Redesigning a nanobody against a phage tail assembly protein

The target is a phage tail assembly protein from Flavobacteriales: MSYDLQALKAQHGNKLSELKFTTSEDQELTFVLKKPTRSVIEAIALLKSDSSKTSKASKIMLANCVVAGPMEELEDGEVYATVLEVVGKLFTKASFEVKKL

The starting nanobody, numbered sequentially along its chain, is: QVQLQESGGGLVQAGGSLRLSCAASGGTISTYTMAWFRQAPGKAREFAAGISSSGGSTDYEDSVKGRFTISRDNAKNTMYLQMNSLKPEDTAVYYCAAILSDSPNPRLPESFLDYWGKGTQVTVSS

All structures, and all verdicts on whether binding rises, falls or holds, are computed rather than measured.

The first round makes Leu100→Tyr + Pro104→Ala + Leu108→Ile in the binder's CDR3 loop, and the predicted consequence for complex formation is a gain. Tyr100 keeps leucine's contact with target Ile60 and backbone hydrogen bond to Asn64, while its larger ring also reaches Ser39, Val40 and Ala43. Ala104 adds target Gln11 to proline's contact with His12, and Ile108 still rests on target Ala63. The wider coverage may help, although no replacement is tested alone. This variant becomes the parent sequence.

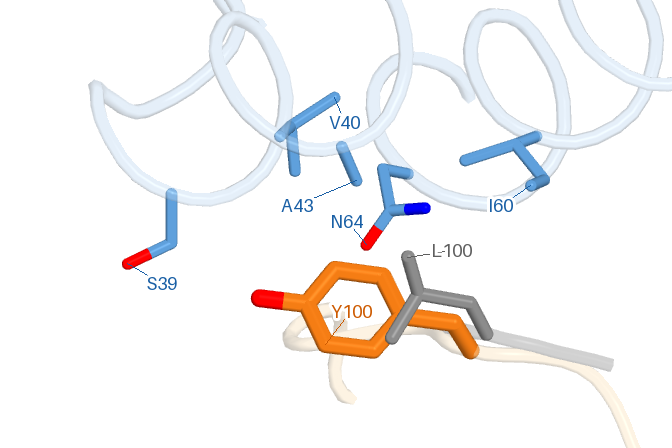
Leu100→Tyr beside target Ser39, Val40, Ala43, Ile60 and Asn64, with the old side chain gray, the new one orange and target residues blue. Throughout, dashed lines are the polar contacts of just the one model drawn; some don't hold up in repeat predictions, and the text doesn't count them.

With Ser103→Gly + Arg107→Asn + Ser111→Thr in place, the binder is expected to bind worse. Gly103 lacks serine's hydrogen bond to the backbone of target Ala63, and the shorter Asn107 only grazes target Met71, where arginine packed. Thr111 retains a side-chain hydrogen bond to target Glu75 but loses the backbone one. Any of these losses could matter, and the parent stays.

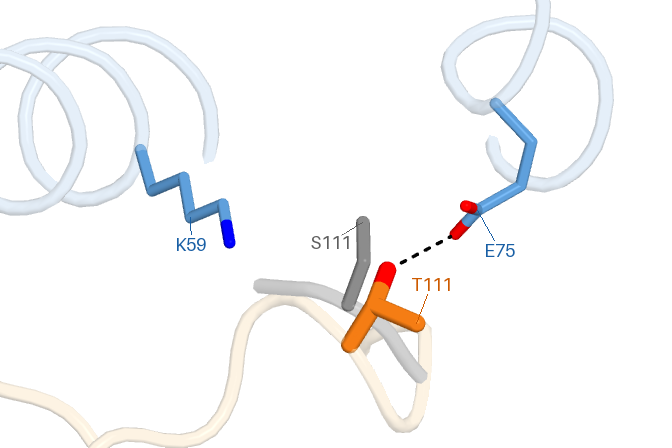
Ser111→Thr with target Lys59 and Glu75.

Predicted binding with Tyr100→Leu + Ser103→Tyr + Asp114→Trp worsens sharply, and no reliable complex emerges. The variant removes the ring spanning target Ser39 to Ile60 and puts bulky aromatics where small residues met target Asn64 and Lys56. Their separate effects are unknown.

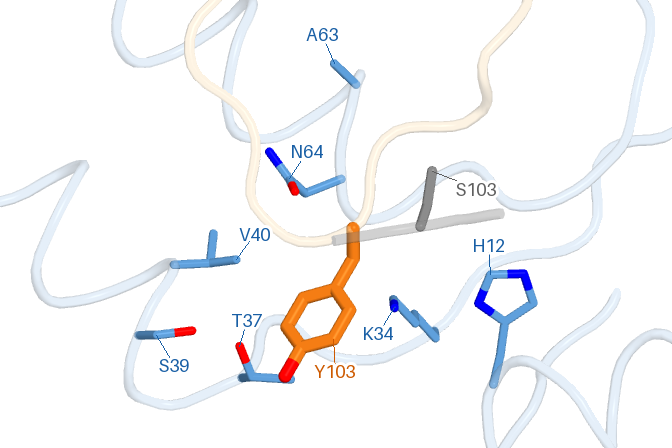
Ser103→Tyr near target His12, Lys34, Ala63 and Asn64.

For Ser103→Arg alone, the computed consequence is a loss. Arginine trades serine's contacts with target Ala63 and Asn64 for a hydrogen bond to the Val66 backbone and packing on Met71. Meanwhile, binder Ser101, Asp102 and Asn105 lose hydrogen bonds, so the long side chain seems to gain its contacts at its neighbors' expense.

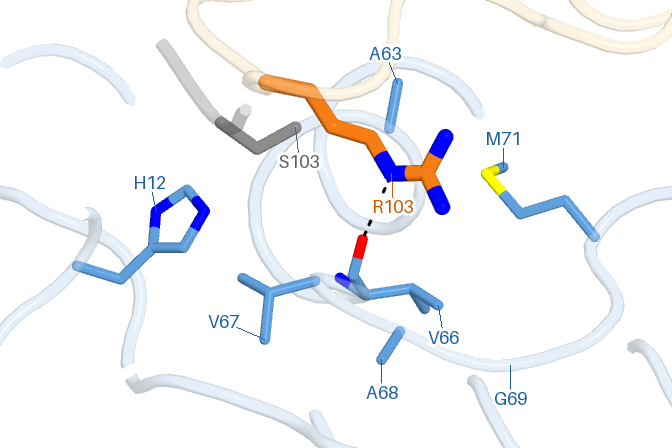
Ser103→Arg near target Ala63, Val66 and Met71.

Carrying Ile108→Ala + Tyr115→Lys, the binder is predicted to bind better. Ala108 gives up isoleucine's contact with target Ala63. Lys115 puts a positive charge near target Lys56, which tyrosine only brushed. Neither change looks favorable in itself, but binder Asp114 now forms a salt bridge with Lys56, which may outweigh them. Both replacements enter the parent sequence.

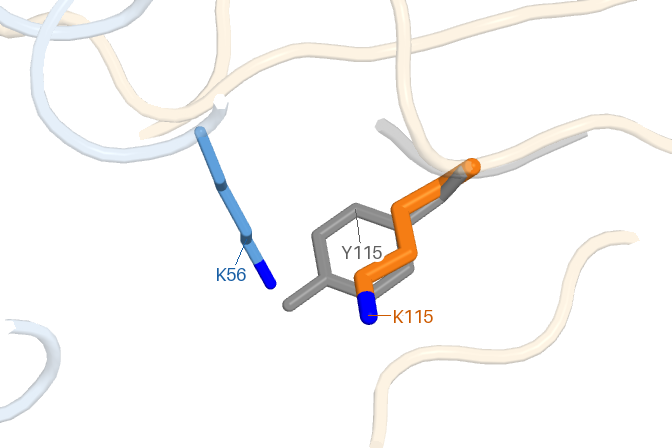
Tyr115→Lys beside target Lys56.

Modelled binding with Asp102→Thr improves. Threonine drops aspartate's hydrogen bond and packing with target Thr37 but keeps the backbone hydrogen bond to Asn64. Binder Tyr100 loses touch with target Val40, while Ser101 now packs on target Ala63 and bonds to its backbone. A neutral side chain may let this stretch settle better against the target helix. Thr102 is carried forward.

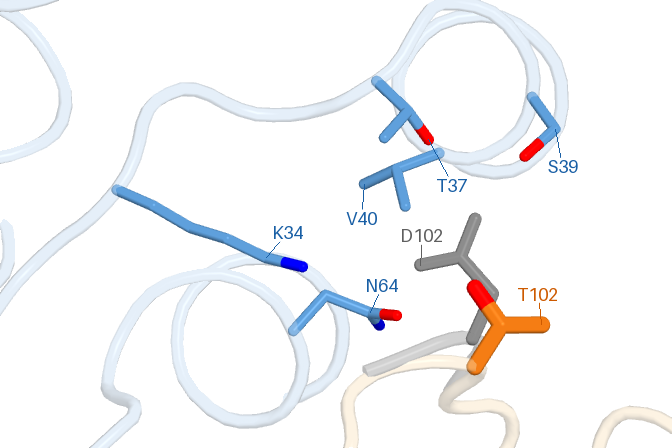
Asp102→Thr near target Thr37, Val40 and Asn64.

The next round tries Ile99→Phe, and the predicted result is a large loss. Phenylalanine touches the same target residues as isoleucine, namely Lys59, Ile60 and Ala63. However, binder Ser101 loses its hold on Ala63 and Ala104 leaves target His12, suggesting that the bigger ring displaces the loop.

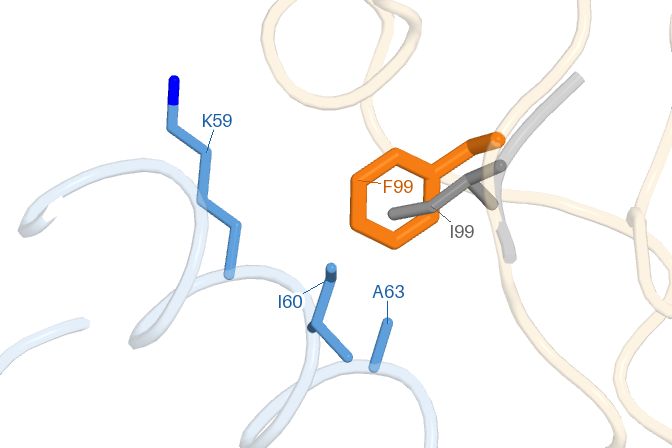
Ile99→Phe against target Lys59, Ile60 and Ala63.

With Arg107→Glu, the binder is expected to bind far worse, and it cannot be placed with confidence. In the parent, arginine lies against target Met71 and forms a salt bridge with Glu72. Reversing the charge probably turns that attraction into repulsion.

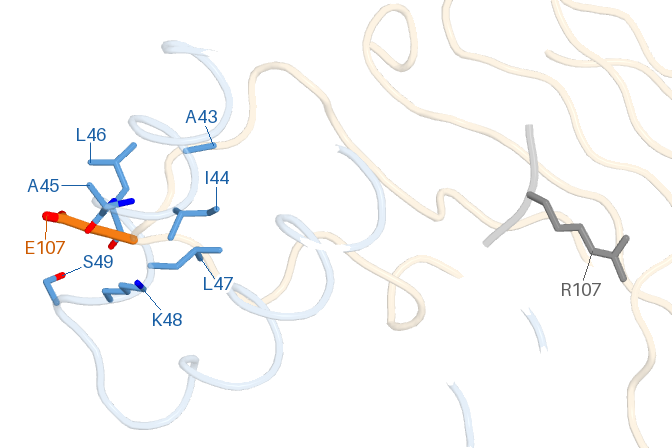
Arg107→Glu, with the variant overlaid on the parent's pose and target residues Ala43 to Ser49 drawn.

Computed binding with Ser103→Pro falls steeply. Serine packed on target Asn64, whereas proline only skims His12, Lys34 and Asn64. The binder shifts, Ser101 loses its hydrogen bond to Asn64, and Ala104 leaves target Gln11 and His12. Proline's constrained backbone may not suit this part of the loop.

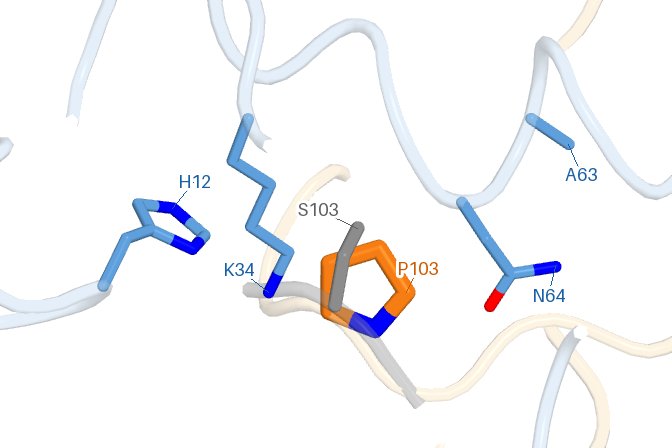
Ser103→Pro near target His12, Lys34, Ala63 and Asn64.

The combination Tyr100→Phe + Asn105→Phe + Ala108→Val brings a predicted loss. Phe100 covers more of the target than tyrosine does in the current parent, and Val108 reaches target Met71, where alanine had no stable contact. Phe105 spreads over target Val66, Val67, Ala68 and Met71 but forfeits asparagine's hydrogen bond to the Val66 backbone. Binder Ala104 also leaves target Gln11 and His12. The added hydrophobic contact apparently fails to make up for what is lost.

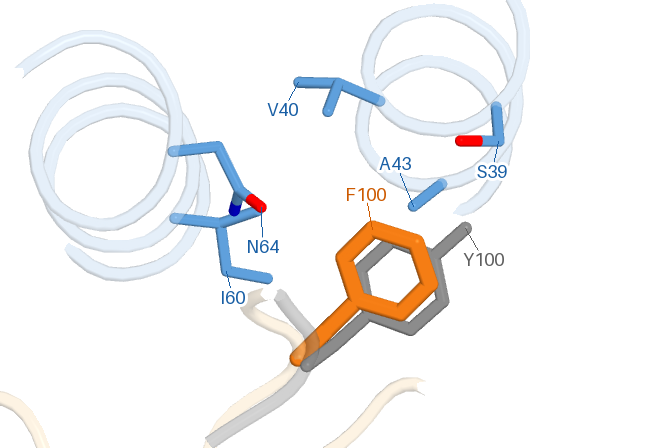
Tyr100→Phe with target Ser39, Val40, Ala43, Ile60 and Asn64.

Once Ser103→Ile + Pro109→Arg are introduced, the binder is expected to bind much worse, with no dependable model of the complex. Isoleucine adds branched bulk beside target Asn64. Arginine replaces a compact, rigid ring that sat on target Met71, Leu74 and Glu75. Either could disturb the fit.

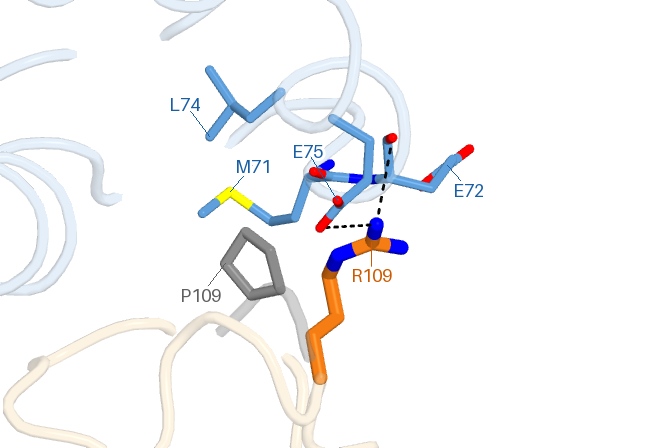
Pro109→Arg near target Met71, Glu72, Leu74 and Glu75.

Predicted binding with Tyr100→Ile + Ser103→Ala + Phe112→Asn drops heavily, and the binder's position becomes uncertain. The parent's Tyr100 meets target Ile60, Ser103 meets Asn64, and Phe112 nestles among Lys59, Leu62, Leu74 and Tyr80. A small polar residue should fill that last, largely hydrophobic site poorly, although this round cannot apportion the loss.

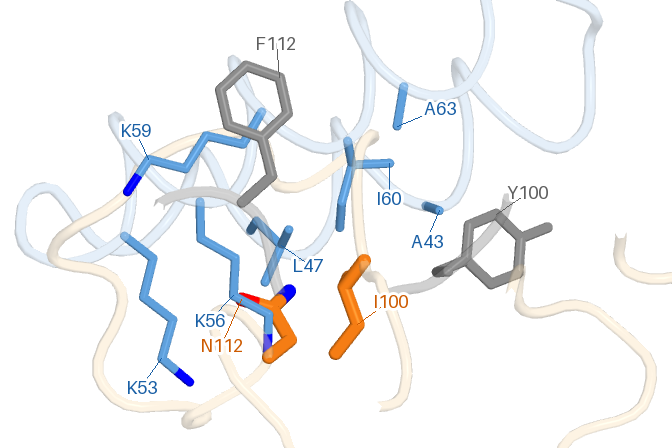
Phe112→Asn and Tyr100→Ile, overlaid on the parent's pose, with target Ala43, Lys56, Lys59, Ile60 and Ala63.

For Ala108→Leu + Asp114→Gly, the modelled effect on complex formation is a large loss, with no convincing arrangement found. Leucine restores the starting residue at a position where alanine makes no lasting contact. Glycine removes the salt bridge to target Lys56 and may loosen the loop, making it the likelier cause.

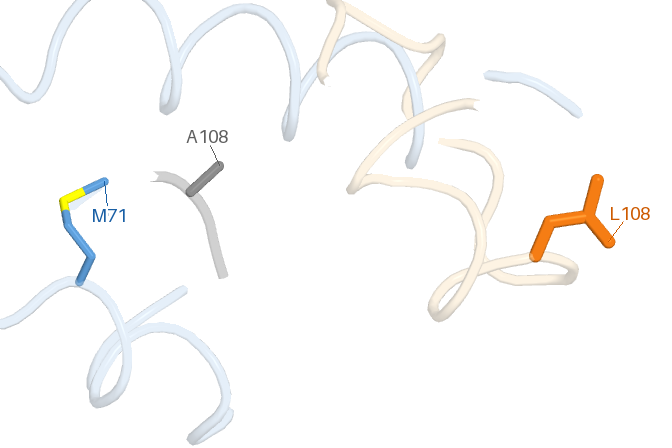
Ala108→Leu, overlaid on the parent's pose, near target Met71.

With Ser57→Gly + Asp114→Gly, the binder is predicted to bind far worse and again finds no reliable placement. Ser57, in CDR2, supplied a hydrogen bond to target Gln11 that glycine's missing side chain cannot offer. The recurrence of Gly114 strengthens the suspicion that the bridge to target Lys56 matters, without proving it.

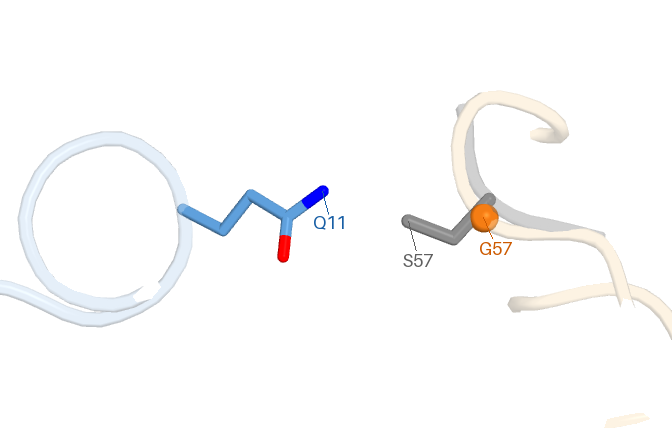
Ser57→Gly, overlaid on the parent's pose, near target Gln11.

Computed binding with Ala104→Thr + Asn105→Glu + Phe112→Asp worsens greatly, leaving no trustworthy complex. Threonine enlarges the residue against target Gln11 and His12, and glutamate replaces the amide that bonded to the target's Val66 backbone. Aspartate would bring a charge between target Leu62 and Leu74, probably a costly substitute for an aromatic ring.

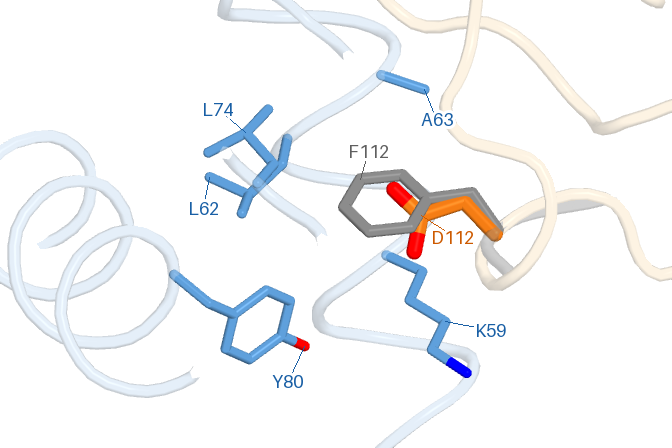
Phe112→Asp, overlaid on the parent's pose, among target Lys59, Leu62, Ala63, Leu74 and Tyr80.

The replacement Ser101→Phe yields a large predicted loss. Serine hydrogen-bonded to target Asn64 and the Ala63 backbone, whereas phenylalanine packs on Ser39, Val40, Ala43 and Asn64. Binder Tyr100 also loses its backbone bond to Asn64, and Ile99 leaves target Lys59 and Ala63. The small hydroxyl side chain appears to keep this segment aligned.

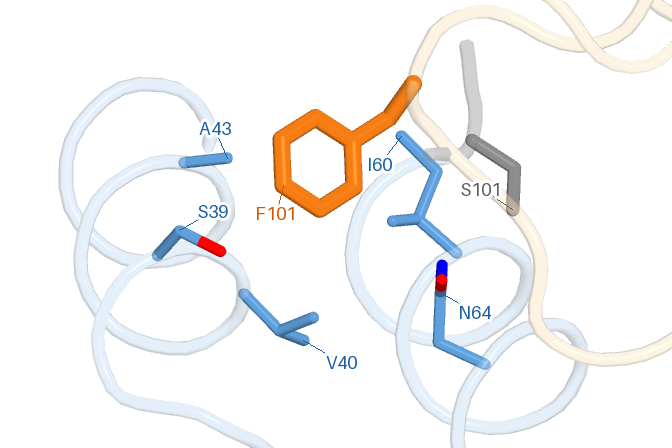
Ser101→Phe with target Ser39, Val40, Ala43, Ile60 and Asn64, the parent being overlaid on the new pose.

With Phe112→Ile, the binder is expected to bind worse. Isoleucine still contacts target Lys59, Leu62 and Leu74 but does not reach Tyr80. Together with the variants carrying asparagine or aspartate here, this suggests that the site rewards size as well as hydrophobicity.

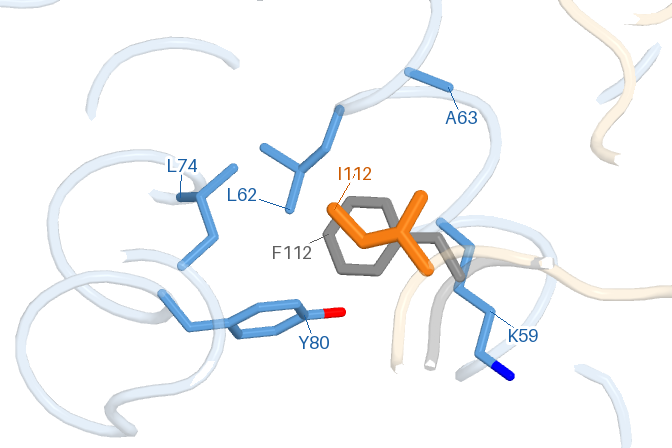
Phe112→Ile among target Lys59, Leu62, Ala63, Leu74 and Tyr80.

The best design overall is the parent sequence from the sixth round, carrying Leu100→Tyr + Asp102→Thr + Pro104→Ala + Leu108→Ala + Tyr115→Lys relative to the start. It is predicted to bind far better than the starting nanobody, through a confidently modelled interface.

Its sequence is: QVQLQESGGGLVQAGGSLRLSCAASGGTISTYTMAWFRQAPGKAREFAAGISSSGGSTDYEDSVKGRFTISRDNAKNTMYLQMNSLKPEDTAVYYCAAIYSTSANPRAPESFLDKWGKGTQVTVSS

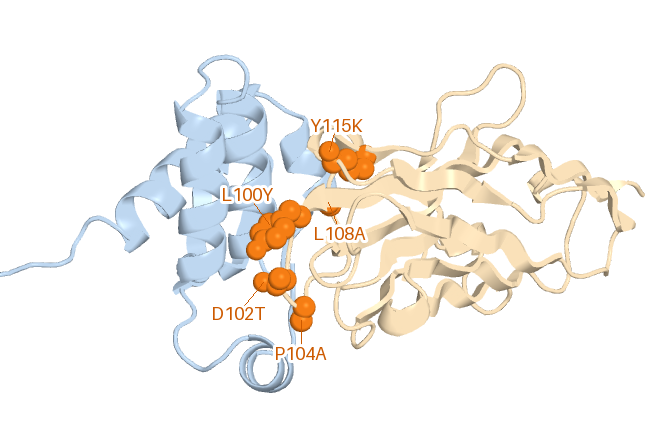
The whole final complex, with the target pale blue, the binder pale orange and the side chains that differ from the start as orange spheres.

Against this target, the predictions favor a closely fitted CDR3. Single replacements support isoleucine at binder position 99 against target Lys59, Ile60 and Ala63, serines at 101 and 103 beside Asn64, and threonine over aspartate at 102. They also support arginine at 107 facing target Glu72, and a large aromatic at 112 reaching Leu62, Leu74 and Tyr80. Combined replacements give weaker support for the binder's Tyr100, small Ala104 and Ala108, hydrogen-bonding Ser57, Asn105 and Ser111, compact Pro109, and Asp114 paired with target Lys56. The predictions disfavor bulk at 99, 101 or 103, proline at 103, negative charge at 107, and smaller or polar residues at 112. Extra packing tends to be a poor trade when it costs the loop its hydrogen bonds to target Ala63, Asn64 or Val66.